Mutating a minibinder against an archease domain-containing protein

The surface covered by this 84-residue minibinder comprised one face of a helix, neighbouring strand segments and two loops of its target, an archease domain-containing protein from the Parcubacteria group. All structures and binding effects described here were computed rather than measured.

Target sequence: MNRFEILEHTGDVKIRVCGRTQEELFQNAMEGMFHILNPEPNSPAGGKNLKKRTIKIQALDINALLVDFLNEVNYLRQVHGETYGKVYFQQFSDTALEVELEGDEVREFGEDIKAATFHDLDIHQNKKGEWETDIVFDV

Starting binder: PSMKEYLVRFVGRLAKSERKELLRVVEAIAAIEDDEEQIEEFIEYLVEDGSAAARYLLKVISKFGLEDPEKFREFLEELYSLLQ

In silico complex, binder last:
């Protein structure tokens, strides 16, 4: 499976995400979210002055942790005008994460996301042993 | 974080269809006069639904000991207020 696939595009947007680990699942989910947002970078060559943001989250379970992570990323990218390409996990468990996001300035986003939602969210291991879930974004 | 803070974040993470469904259910549950029946019916709904949102609410109920009638009613009123 690709790192993510777009599954639905009528009203809300649904993607399917997978990763070899839960951390890769989170990284790939963030990449899928930015694919939807369709950012236009400020610099064609990418950033010489990398933008870094820190996120610390506690949640009641892994599904809520992912939703809260994506919504914090969405908040940060919107208020700072940024896209993020890499996540460095300082701490990670089913109920907590501390990460550093690394990315660049954008001139504009082609689309907007209001929220990542609980709808159809079910982080699980598929038959191949990969971590997988669908994610529905309110756009 | 407080129960209210968990509920504010939770409602903000609901899809439009989920919010509408949950509001309808909460209105029906709120109309139940018997305290034990009210709690039992809501928990049964959440268990049968089985979604990520439902499982999250079950964890909130457990974390804050909301199976007590007075605490449950406060929880339901707050949730109802946030869903409107």
């Amino acid at each position: 499976m690709n790192r993510f696939e777009i599954l639905e595009h009528t009203g809300d947007v649904k993607i399917r995400v997978c990763g070899r680990t839960q951390e890769e699942l989170f990284q790939n989910a963030m990449e899928g979210m930015f694919h939807i947002l369709n950012p236009e970078p400020n610099s064609p060559a990418g950033g010489k002055n990398l933008k870094k943001r820190t996120i610390k989250i506690q949640a009641l379970d892994i599904n809520a942790l992912l939703v809260d992570f994506l919504n914090e990323v969405n908040y940060l990218r919107q208020v700072h005008g940024e896209t993020y390409g890499k996540v460095y996990f300082q701490q990670f468990s089913d109920t907590a994460l501390e990460v550093e996001l690394e990315g660049d300035e954008v001139r504009e986003f082609g689309e907007d996301i209001k929220a990542a939602t609980f709808h159809d969210l079910d982080i699980h291991q598929n038959k191949k042993g990969e971590w997988e879930t669908d994610i529905v974004f309110d756009v | 974080p407080s129960m209210k803070e968990y509920l504010v974040r939770f409602v903000g993470r609901l899809a439009k269809s989920e919010r509408k469904e949950l509001l309808r259910v909460v209105e029906a549950i709120a109309a139940i006069e018997d305290d034990e029946e009210q709690i039992e019916e809501f928990i049964e709904y959440l268990v049968e639904d089985g979604s990520a949102a439902a499982r999250y609410l079950l964890k909130v109920i457990s974390k804050f000991g909301l199976e007590d009638p007075e605490k449950f009613r406060e929880f339901l009123e707050e949730l109802y207020s946030l869903l409107q």

In the starting model, the binder presented helix 1, the following loop, the beginning of helix 2 and helix 4 to this surface. Each step was compared with the reference, meaning the best design up to that point, and mutations were carried forward only when they improved on it.

The first step combined F10M in helix 1 with R55H and Y56I in helix 4. Binder F10 had rested on target F118, R55 had formed a salt bridge with target D122, and Y56 had covered target L60, A64 and F118. The variant scored far below the starting design. M10 still reached F118, but the D122 bridge disappeared and I56 lost L60. Thinner hydrophobic packing may have contributed, though the mutations could not be separated.

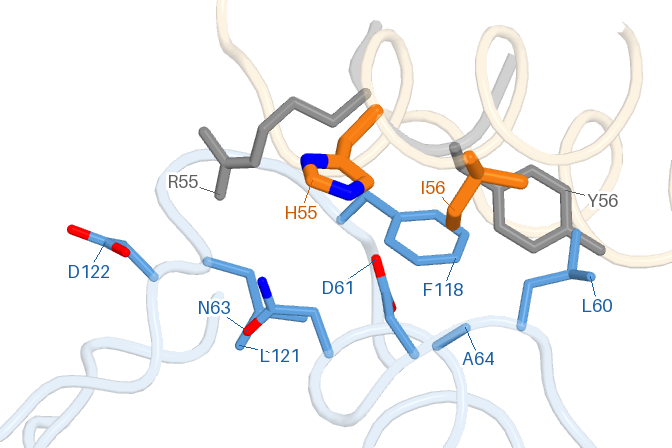
Y56I and R55H near target L60, D61, A64, F118 and D122, with old side chains gray, new ones orange and target residues blue. The close-ups each come from a single predicted structure, whose polar contacts are dashed; the text counts only contacts that most of the models share.

E18K reversed a charge in helix 2, where the glutamate had lain against target F118 and H119 and hydrogen-bonded to the H119 backbone. Predicted binding was greatly reduced. The lysine found no lasting contact, probably because its side chain cannot accept a hydrogen bond as a carboxylate does.

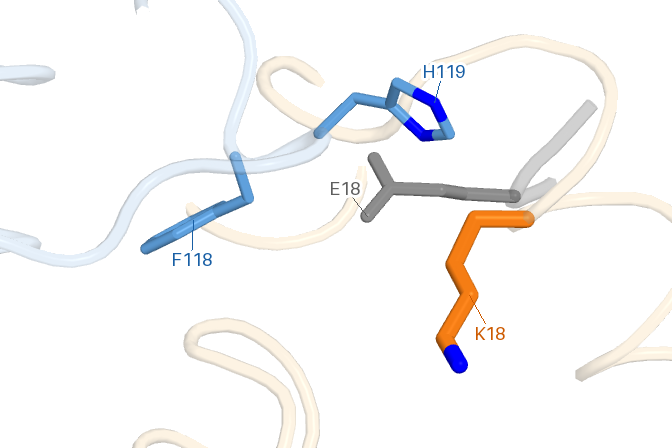
E18K beside target F118 and H119.

Y56L exchanged the ring lying over target L60, A64 and F118 for an aliphatic side chain. Predicted binding was essentially unchanged, and tyrosine stayed. Leucine reached the same residues, suggesting that hydrophobic coverage mattered more here than the ring or its hydroxyl.

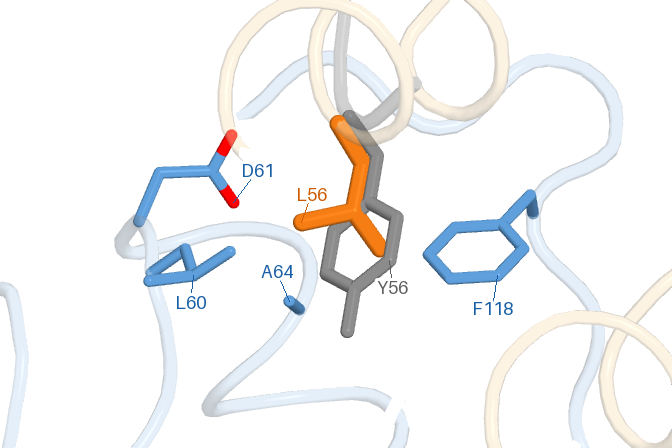
Y56L among target L60, D61, A64 and F118.

Next came L14I with A52I. Binder L14, in the loop, had grazed target T117 and F118, while A52 in helix 4 had nestled against target N63, F118 and L121. The pair brought a large predicted loss. I52 no longer met L121, and binder E18 lost its hydrogen bond to target H119. Extra bulk at position 52 may have displaced the binder, although the loop mutation could also have contributed.

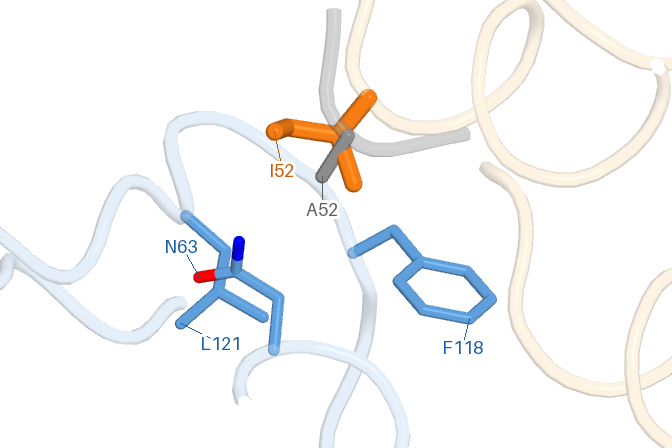
A52I against target N63, F118 and L121.

A52D altered only that alanine between target N63, F118 and L121. It was predicted to weaken binding severely, and the binder could no longer be placed reliably. A larger, charged group would presumably be costly to bury beside phenylalanine and leucine.

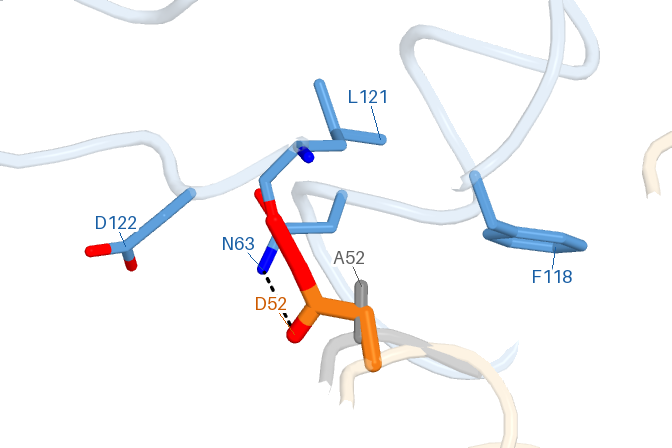
A52D with target N63, F118, L121 and D122.

R9K, A52L and Y56F were then made together. Binder R9 in helix 1 had only brushed target Q58, whereas A52 and Y56 had both leaned on target F118 and nearby residues. This design scored far below the reference and had no well-defined binding mode. Since position 56 had already tolerated losing its hydroxyl, crowding by L52 was a plausible but unisolated cause.

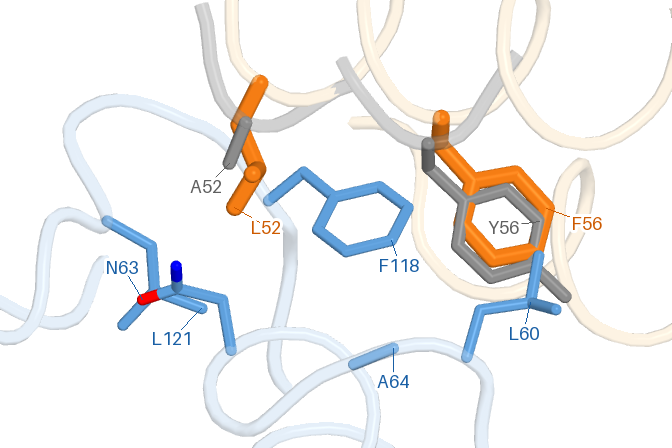
Y56F and A52L near target L60, N63, A64, F118 and L121.

E18V put a short, branched hydrophobe in place of the glutamate bonded to the backbone of target H119. The result was expected to be a much weaker binder. Its position on the target became uncertain, consistent with a need for the reach and hydrogen bonding that valine lacks.

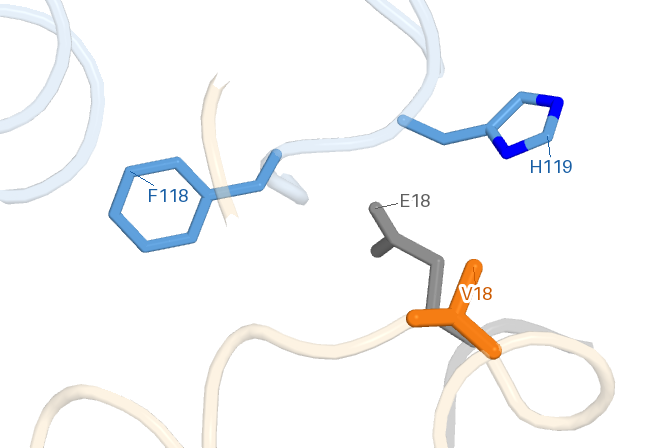
E18V next to target F118 and H119.

R55T shortened the helix 4 arginine that had paired with target D122. It scored above the starting design and became the reference. T55 merely skimmed target D61, while binder K59 gained a salt bridge to that aspartate. Removing a neighbouring positive charge may have helped the lysine settle, but the same bridge had appeared in two poorly scoring variants, so the contacts did not fully explain the gain.

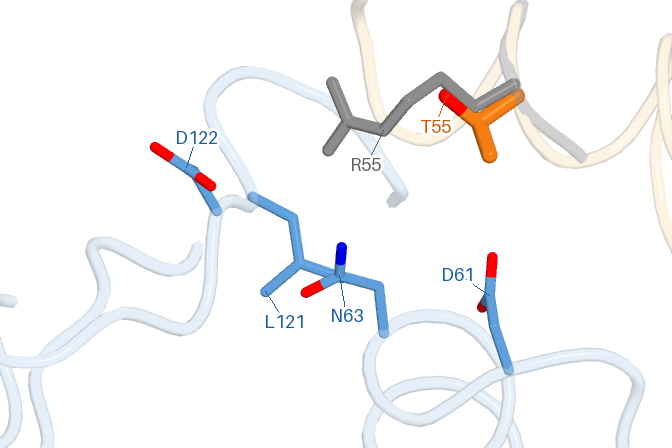
R55T with target D61, N63, L121 and D122.

On this background, E18L and A53L replaced the glutamate on target F118 and H119 and a helix 4 alanine that also touched F118. Predicted binding fell sharply, and no dependable complex emerged. Losing the hydrogen bond acceptor at position 18 might have sufficed, leaving the effect of L53 unknown.

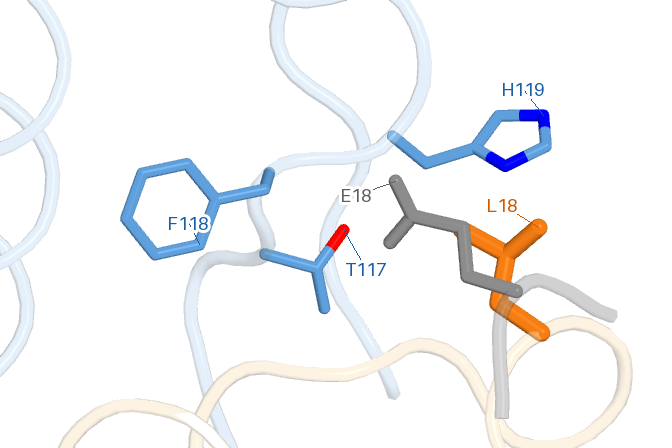
E18L near target T117, F118 and H119.

F10A removed the binder ring that had rested on target F118. The mutation was predicted to weaken binding. Alanine made only glancing contact there, probably leaving part of the target's aromatic surface uncovered.

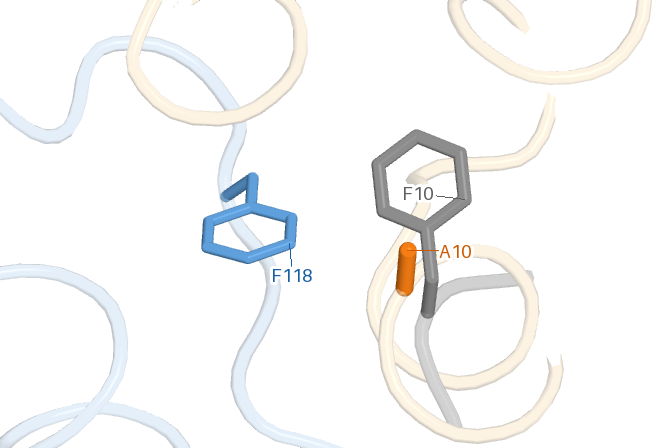
F10A opposite target F118.

E18Q neutralized the glutamate at target F118 and H119 while preserving its length. It scored level with the reference and was not adopted at this step. Glutamine retained both the packing and the bond to the H119 backbone, implying that the position needed a well-placed acceptor more than a negative charge.

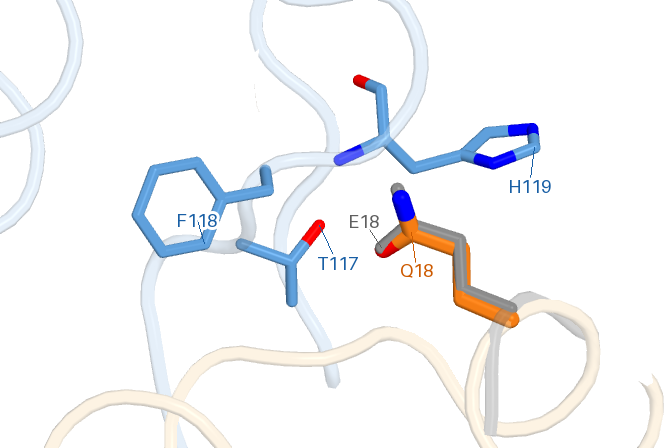
E18Q alongside target T117, F118 and H119.

A52M and K59N both lay in helix 4. The alanine had adjoined target N63, F118 and L121; the lysine had lain along target L60 and D61, bonding to the backbone of the first and the carboxylate of the second. There was a large predicted loss, with no trustworthy placement of the binder. Crowding by methionine, loss of the lysine's interactions, or both could account for it.

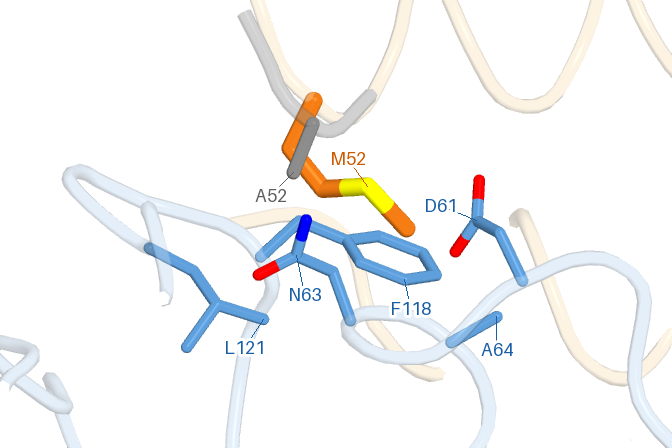
A52M amid target D61, N63, A64, F118 and L121.

R9Y and L14S changed two lightly engaged residues, R9 at the edge of target D68 and L14 beside target T117 and F118. The variant scored far below the reference. Y9 had no stable partner and S14 only grazed T117. Binder A15 also lost target T117, while binder E18 and A53 came away from target F118, hinting that one or both original residues helped position their neighbours.

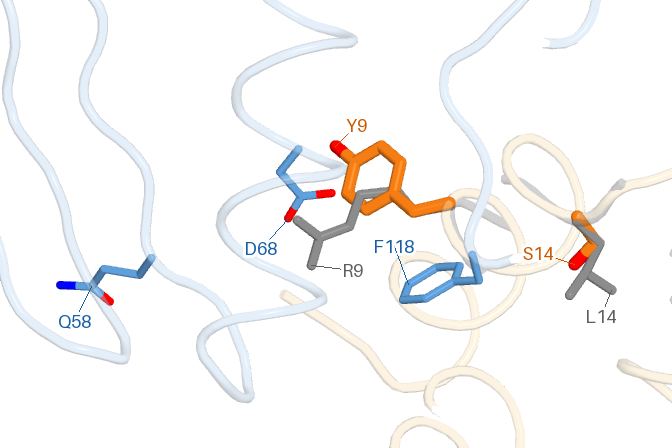
R9Y and L14S with target Q58, D68 and F118.

Another step joined R9L, A15R and E18W. Binder R9 had brushed target D68, loop residue A15 had sat on target T117 and H119, and E18 had held the H119 backbone. Predicted binding was greatly reduced. R15 formed a salt bridge with target D12, hydrogen-bonded to H119 and reached target V136, but neither L9 nor W18 kept a steady contact. The arginine's new interactions apparently could not offset what was lost.

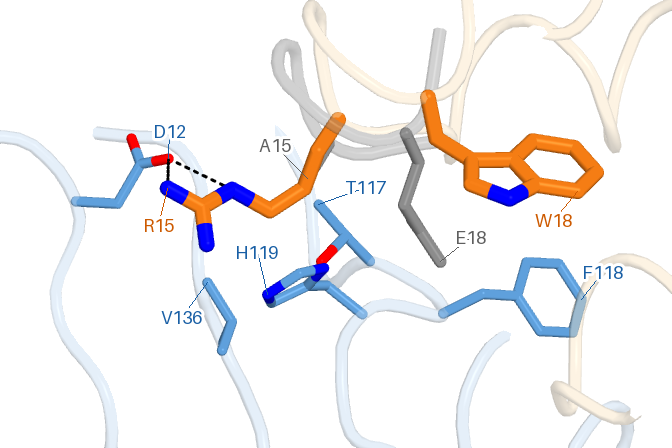
A15R and E18W near target D12, T117, F118, H119 and V136.

R13H was then combined with A52Y and K59Y. In helix 1, R13 had lain over target V67 and F118, paired with target D68 and made a main-chain hydrogen bond to the F118 backbone. Binder A52 had faced target N63, F118 and L121, and K59 had engaged target L60 and D61. The design was expected to be a much weaker binder. H13 hydrogen-bonded to target D68 and N71, and Y52 to D61, but Y52 lost L121 and Y59 kept only L60. Binder Y6 and Y56 also lost target L60 and A64, respectively, as though added bulk had shifted the helices.

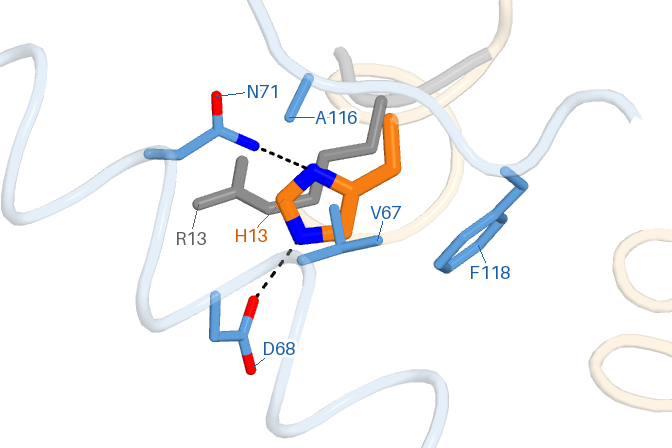
R13H among target V67, D68, N71, A116 and F118.

The following step paired R13H with E18Q, replacing the arginine bridged to target D68 and the glutamate bonded to target H119. Predicted binding improved, and both mutations entered the reference. H13 preserved the V67 and F118 interactions while packing against and hydrogen-bonding to target D68 and N71. Q18 behaved like glutamate, and binder K59 lost its bridge to target D61. Because E18Q alone had been neutral on this background, histidine's compact fit to the target helix probably supplied the gain, having been outweighed by its companions in the preceding step.

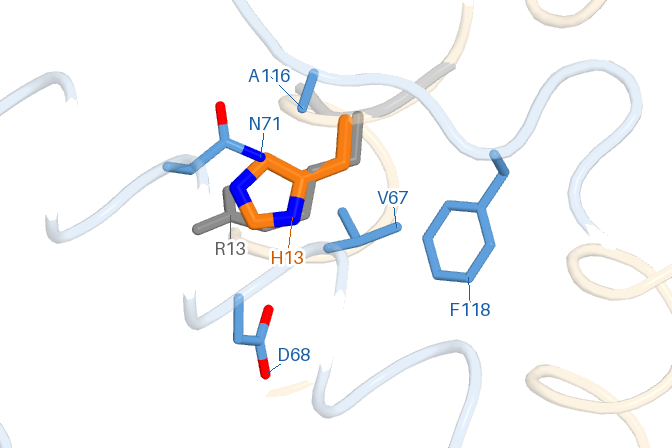
R13H facing target V67, D68, N71, A116 and F118.

K16R, V47E and K63E fell in helices 2, 3 and 4. Binder K16 and V47 had made no persistent target contact, and K63 had just reached target L60. Together they gave a predicted gain and were retained. E63 settled against L60, presumably through its methylene groups, E47 remained unengaged, and R16 approached the like-charged target K114. Binder P1 and Y6 picked up target Q58 and A59, respectively, while binder A52 lost target F118. These mixed changes offered no clear explanation, and no single mutation could be credited.

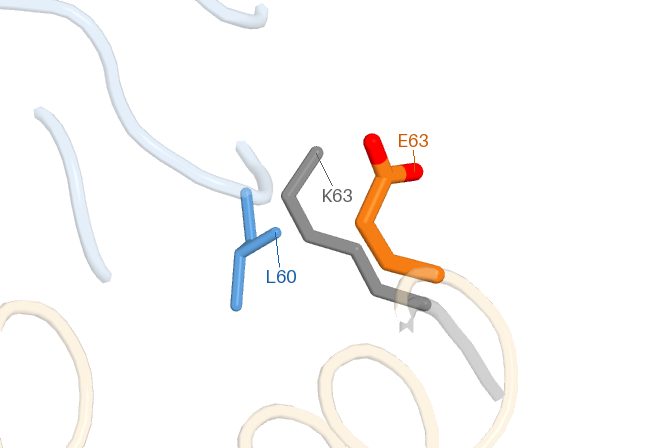
K63E beside target L60.

L14N introduced a polar side chain at the loop leucine that had skirted target T117 and F118. It scored below the reference. Asparagine kept those faint contacts, but binder A15 lost target T117 and H119, and binder Q18 lost F118. A new hydrogen bond from Q18 to H119 and the return of binder A52 to F118 did not make up the difference. Leucine probably served mainly to hold the loop in shape.

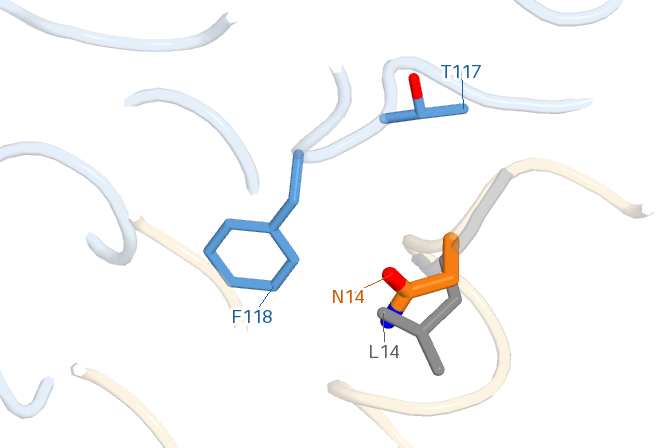
L14N near target T117 and F118.

The best design overall carried R13H, K16R, E18Q, V47E, R55T and K63E. It scored far above the starting binder, and its interface was modelled with confidence.

Final binder: PSMKEYLVRFVGHLARSQRKELLRVVEAIAAIEDDEEQIEEFIEYLEEDGSAAATYLLKVISEFGLEDPEKFREFLEELYSLLQ

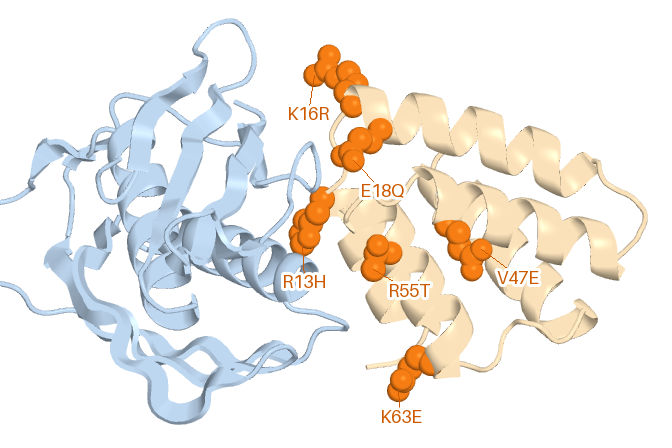
The final complex, with the target pale blue, the binder pale orange and side chains that differ from the start shown as orange spheres.

Taken together, the predictions favored a binder that covered two hydrophobic residues of the target: F118, surrounded by binder F10, H13, Q18, A53 and Y56, and L60, met by binder Y6, Y56, K59, V60 and E63. They preferred phenylalanine to alanine at binder position 10 and accepted tyrosine or leucine at 56. Around this packing, they favored histidine at 13, bonding to target D68 and N71, and glutamate or glutamine at 18, bonding to the backbone of target H119. Threonine was preferred to arginine at 55, despite giving up a salt bridge.

The predictions also favored keeping alanine at binder position 52 and leucine at 14. Every design with a larger residue at 52 scored far lower, although only aspartate was tested alone. Binder R9, which ended up bonded to target Q58 and D68, was replaced only in combinations, as were A15, A53 and K59, so the case for keeping these was less direct. The changes to avoid, on this computed evidence, were charge or bulk at 52, a polar residue at 14, removal of the ring at 10, and loss of the hydrogen bond acceptor at 18.